# Side-chain choices in a minibinder against RecX

The target was the regulatory protein RecX, a bacterial regulator of the recombinase RecA. The site lay near its C-terminus, on a largely helical surface where hydrophobic side chains sat among lysines and an arginine. The binder was a 63-residue miniprotein that faced this surface with two helices.

Target sequence: MFKRNDEQSQQRPPLTGQRLRSYAFALLTRRDYSKAELIEKLTRYAQNIEEVKQLVEELSEQNYQSDQRVAEQMLASQIRKGKGPKRIQQALKTKQIENDLIADEIQEIDWVEQAYQLKVKKFGEAVEKDPKLKAKQIRFLQYRGFDLDVILKAIQRKLD

Starting binder sequence: DKKLEKEFEKNFRALVKKIDFLSKAKSSGESNSEKAKKTLKEAQKIKPSLLKLVDKIYESYKQ

In the starting complex, the binder's first helix ran from target P131 and K134, past I138, to L152 and K153. Its second helix lay against target K132, A135, I138, R139 and L148. All structures and effects on binding were computed predictions, not measurements. Each mutant was made from the best design so far and compared with it.

## 1. Mutant E5D

E5D was disfavored by the calculation. In the binder's first helix, E5 had rested against target P131 and K132, whereas D5 reached only P131. Aspartate keeps the negative charge of glutamate but is one methylene shorter, so the loss probably came from reduced reach toward the lysine. The starting design remained the best so far.

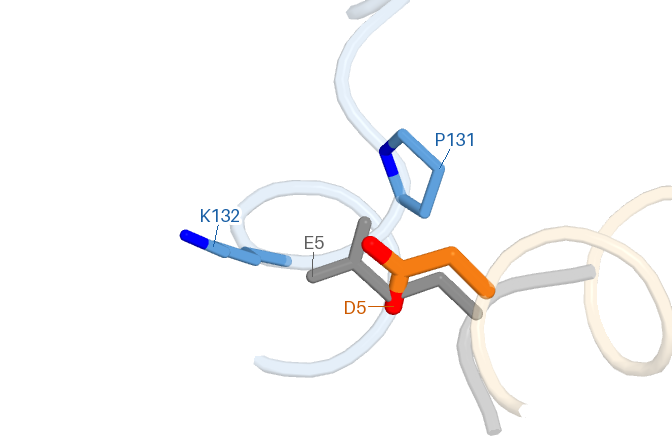
The E5D substitution beside target P131 and K132, with the old side chain in gray, the new one in orange and target residues in blue. Here and below, any dashes link polar atoms that lie close in one sampled model; the text goes by what most predictions agree on, which may be fewer bonds.

## 2. Mutant Y61E

The calculation favored Y61E. Near the end of the binder's second helix, Y61 had lain against target K132. E61 preserved that contact and added a salt bridge to the same residue. A lysine offers both a hydrocarbon stem and a charged tip, and glutamate probably gained by using both. This mutant became the best design so far.

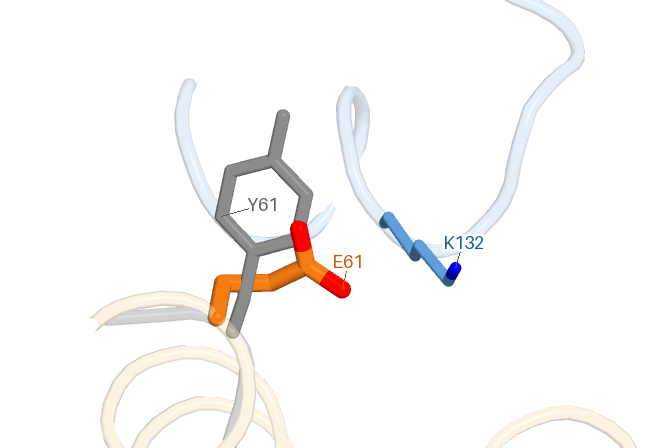
The Y61E substitution beside target K132.

## 3. Mutant V54L

V54L was strongly disfavored. V54, in the binder's second helix, had nestled against target A135, I138 and R139. Leucine touched the same residues, but the binder shifted, and its F8 lost contact with target K134. The likely explanation was that the space suited a compact valine, and a longer side chain could be housed only by moving the binder. Valine was retained.

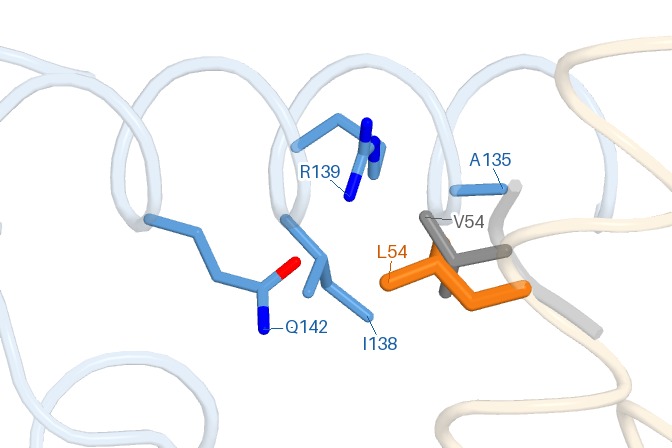
The V54L substitution with target A135, I138, R139 and Q142.

## 4. Mutant K47R

The calculation strongly disfavored K47R. In the binder's second helix, K47 had leaned on target L148. The mutant was modelled in a different placement, with R47 hydrogen bonding to the backbone of target T29 and R30.

Both side chains are positive, but arginine ends in a broad group rich in hydrogen-bond donors, which may have suited the leucine less well than lysine's slender chain. Its new bonds belonged to a poorer arrangement overall, and K47 was kept.

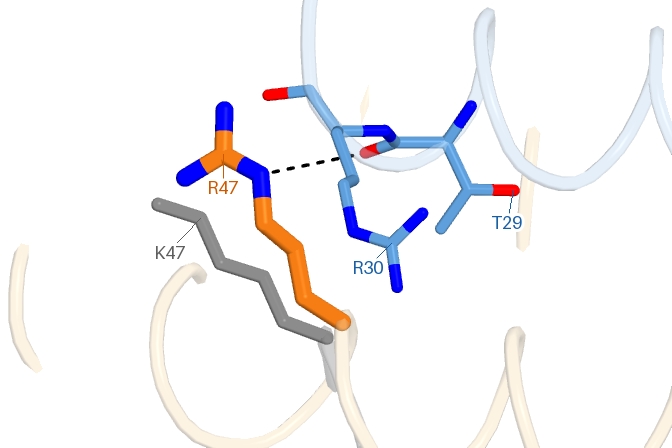
The K47R substitution with target T29 and R30, the old binder laid onto the new pose.

## 5. Mutant Y58H

Y58H was favored by the calculation. Tyrosine at this second-helix position of the binder had packed against target R139, and histidine did likewise, so the contacts alone did not explain the gain. The smaller, mostly uncharged ring may have fitted more comfortably beside the arginine. The best design so far now carried Y58H/Y61E.

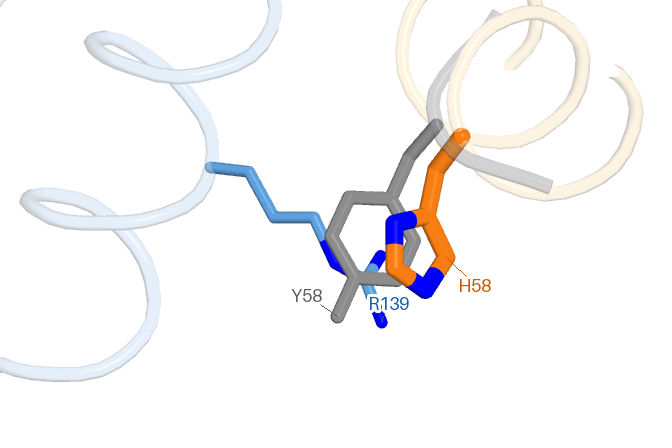
The Y58H substitution beside target R139.

## 6. Mutant L51R

L51R came out disfavored. L51, in the binder's second helix, had made a hydrophobic contact with target L148. R51 gave this up and sat near target K86, another positive residue. Binder L50 came into contact with L148, but that apparently did not make up for the lost packing and the probable charge repulsion. The substitution was dropped.

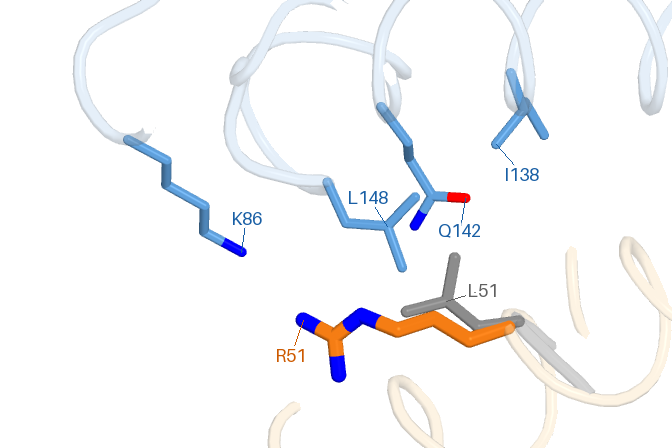
The L51R substitution with target K86, I138, Q142 and L148.

## 7. Mutant Q44E

The calculation was essentially indifferent to Q44E. Neither glutamine nor glutamate at this position in the binder's second helix made a consistent contact with RecX. An added negative charge might seem attractive against a lysine-rich site, but without a partner nearby it appeared to offer little. The best design so far kept Q44.

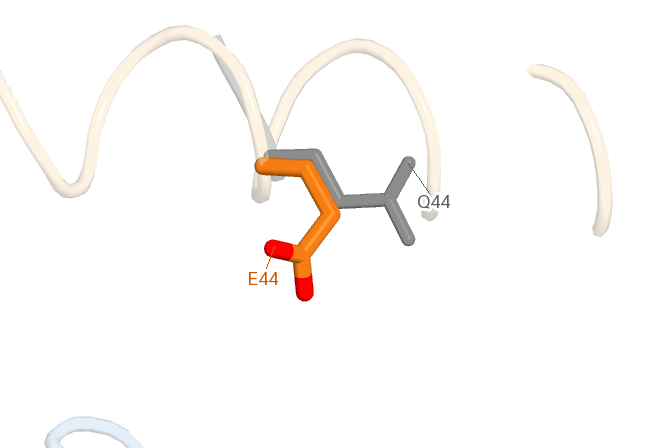
The Q44E substitution, with no target residue close enough to be drawn.

## 8. Mutant V16A

V16A was neither favored nor disfavored to any clear degree. In the binder's first helix, V16 had packed against target L152, while alanine only grazed L152 and Q156. Binder F12, L15 and I19 also bordered that leucine, which may explain why trimming the valine cost so little. The substitution was not carried forward.

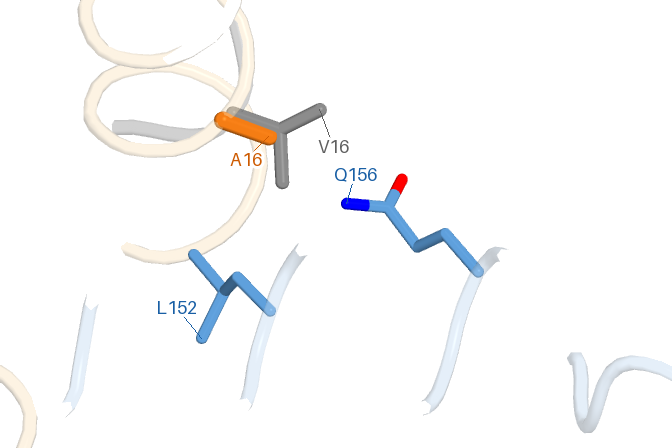
The V16A substitution with target L152 and Q156.

## 9. Mutant F8W

F8W was heavily disfavored by the calculation. F8, in the binder's first helix, had sat among target P131, K134, A135 and I138. With tryptophan the binder lay elsewhere, W8 packing against target F25 and Y64 and hydrogen bonding to T29. The larger double ring probably did not fit the original patch, even though it preserved aromatic character. Phenylalanine stayed.

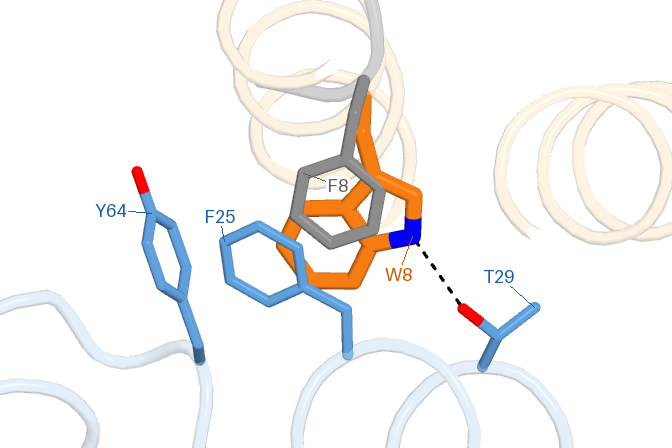
The F8W substitution with target F25, T29 and Y64, the old binder laid onto the new pose.

## 10. Mutant F8Q

The calculation disfavored F8Q by a wide margin. The mutant could not be placed reliably on RecX, so no contacts could be assigned to Q8. Phenylalanine had covered a largely nonpolar patch running from target P131 to I138, and a flexible, polar amide was presumably a poor replacement for its ring. The best design so far was unchanged.

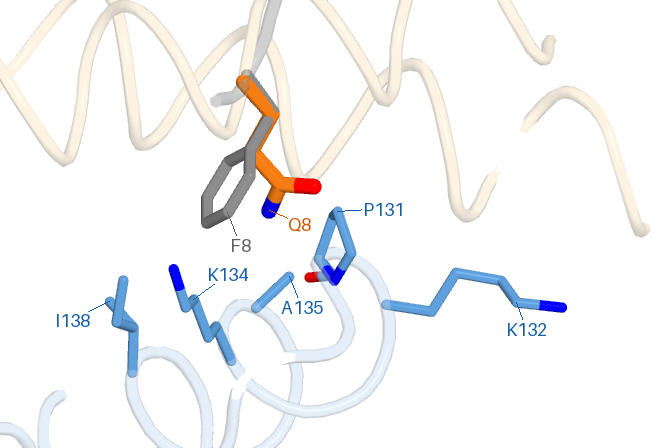
The F8Q substitution with target P131, K132, K134, A135 and I138, the mutant laid onto the earlier design's pose.

## 11. Mutant H58W

H58W was disfavored. Binder H58 had rested on target R139, but the mutant adopted another binding arrangement. There W58 lay against target F2, L15, R19 and S22 and made a backbone hydrogen bond with R19.

Since histidine had also outperformed tyrosine, the result suggested that the position beside R139 preferred a small ring. Extensive contacts made by one side chain did not ensure a better interface, and H58 was retained.

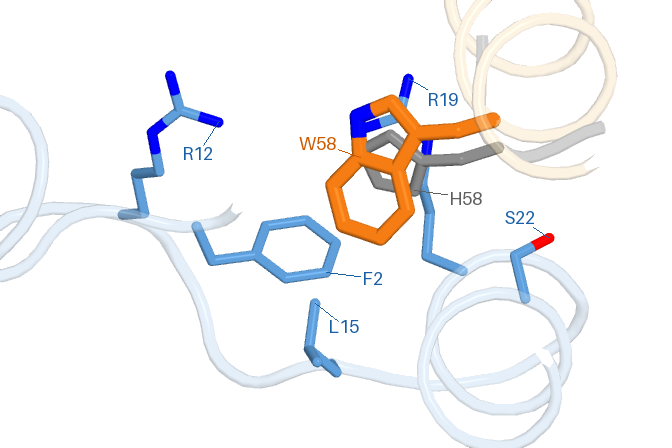
The H58W substitution with target F2, R12, L15, R19 and S22, the old binder laid onto the new pose.

## 12. Mutant F8K

F8K proved strongly disfavored. No trustworthy placement emerged for this mutant, so the cause could only be inferred from the earlier complex. Lysine removed the ring that had covered target P131, A135 and I138, and it would have brought a positive charge close to target K134. The substitution was discarded.

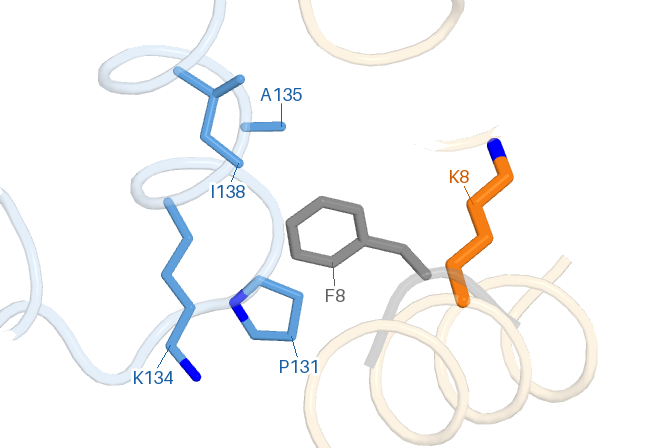
The F8K substitution with target P131, K134, A135 and I138, the mutant laid onto the earlier design's pose.

## 13. Mutant F8L

The calculation heavily disfavored F8L. Where F8 had been seated against target P131, K134, A135 and I138, leucine left the binder's position uncertain. This was instructive because leucine is also hydrophobic. Nonpolar character alone seemed insufficient, and the patch probably required the size and flat face of a phenyl ring. F8 was kept.

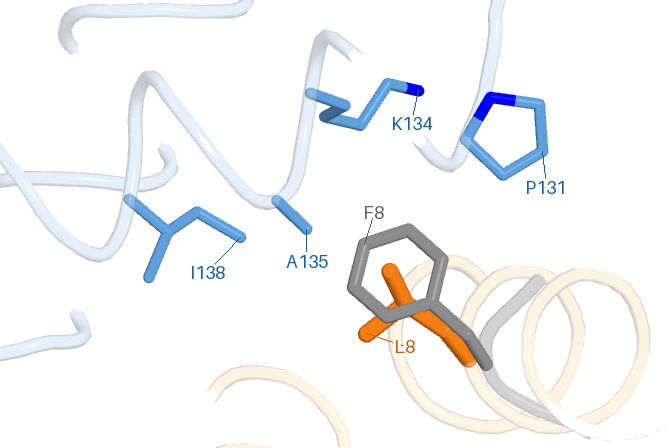
The F8L substitution with target P131, K134, A135 and I138.

## 14. Mutant F8S

F8S was sharply disfavored by the calculation. The prediction gave no dependable complex in which to examine S8. Serine is small and polar, and it would probably have left bare most of the target surface that phenylalanine had covered between P131 and I138. This fitted a need for both shape and hydrophobicity, and the mutant was set aside.

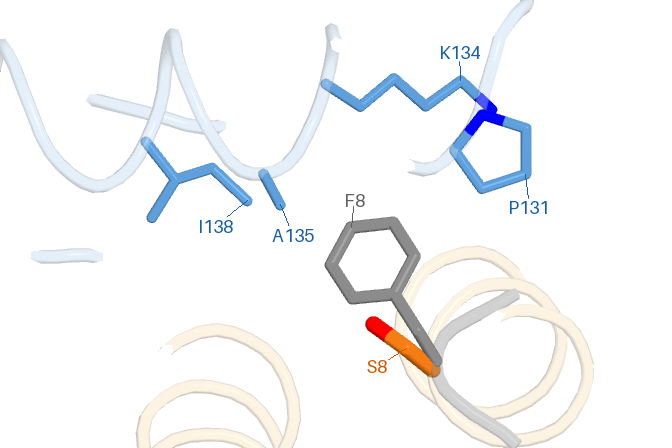
The F8S substitution with target P131, K134, A135 and I138, the mutant laid onto the earlier design's pose.

## 15. Mutant E59I

E59I was strongly disfavored. E59, in the binder's second helix, had made no persistent contact with the target, yet the mutant could not be positioned with confidence. The contacts did not account for this. One possibility was that a hydrophobic, beta-branched residue disturbed the binder's own helix or its internal charge pairing. Glutamate remained in place.

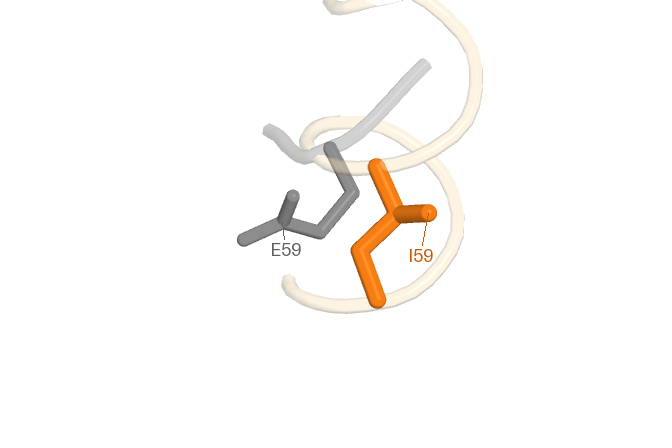
The E59I substitution, the mutant laid onto the earlier design's pose, with no target residue close enough to be drawn.

## 16. Mutant H58R

The calculation strongly disfavored H58R. Binder H58 had packed against target R139, whereas R58 only brushed it. Replacing a compact ring with a long, positive side chain probably sacrificed packing and introduced repulsion from the target arginine. Together with the tyrosine and tryptophan results, this pointed to a preference for a small, largely neutral ring. The best design so far kept H58.

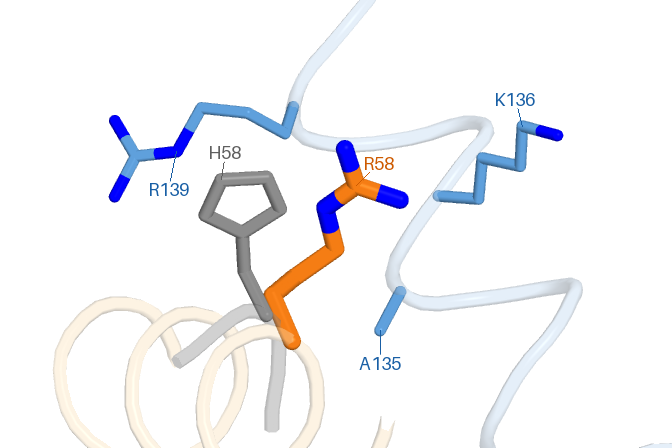
The H58R substitution with target A135, K136 and R139.

## 17. Mutant D55W

D55W left the calculated outcome about the same. D55, in the binder's second helix, had formed a salt bridge with target R139, while W55 found no lasting partner on the target. That bridge appeared dispensable, perhaps because binder V54 and H58 also engaged the arginine. A salt bridge in a model was therefore no proof of an important contribution. The substitution was not adopted.

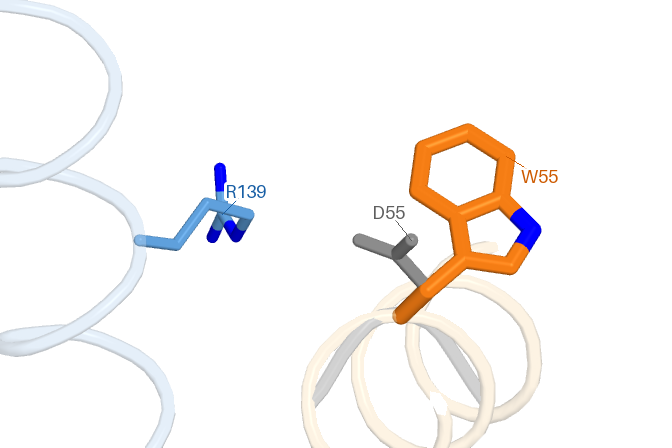
The D55W substitution beside target R139.

## The resulting design and what the site asked of it

The best design overall was Y58H/Y61E. The calculation strongly favored it over the starting design, and its interface was predicted with confidence.

Final binder sequence: DKKLEKEFEKNFRALVKKIDFLSKAKSSGESNSEKAKKTLKEAQKIKPSLLKLVDKIHESEKQ

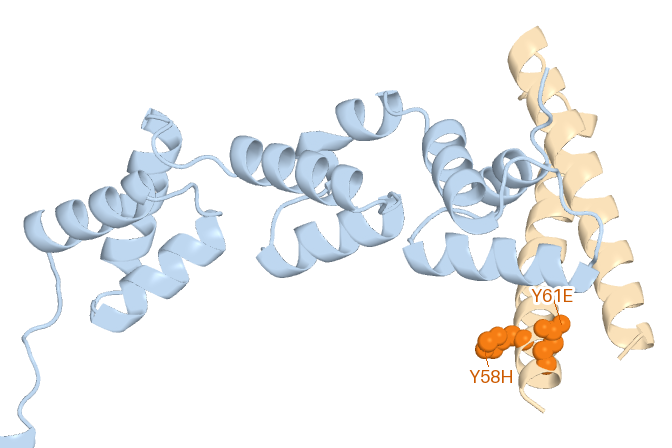
The whole final complex, with RecX in pale blue, the binder in pale orange and the Y58H/Y61E side chains as orange spheres.

The predictions favored a closely fitted hydrophobic center. Binder position 8 needed phenylalanine against target P131, K134, A135 and I138, as the larger, smaller, polar and charged replacements tried all fared far worse. Position 54 preferred compact valine to leucine, and target L148 was better served by binder L51 and K47 than by arginine at either position. Binder F12, L15 and I19 extended the modelled packing around target L152, although their importance went untested.

Around this center, the predictions favored side chains matched to the target's basic residues: glutamate at binder position 61 to pair with K132, glutamate at position 5 to reach the same lysine, and histidine at position 58 to lie against R139. Binder positions 16, 44 and 55 each tolerated the substitution tried, without benefit.

The predictions argued against extra bulk at binder positions 8, 54 and 58, against new positive charges facing this basic surface, and against isoleucine in place of E59, even though that residue lay outside the contacts. Overall, they favored preserving the shape of the hydrophobic center while refining charge and ring size at its edge.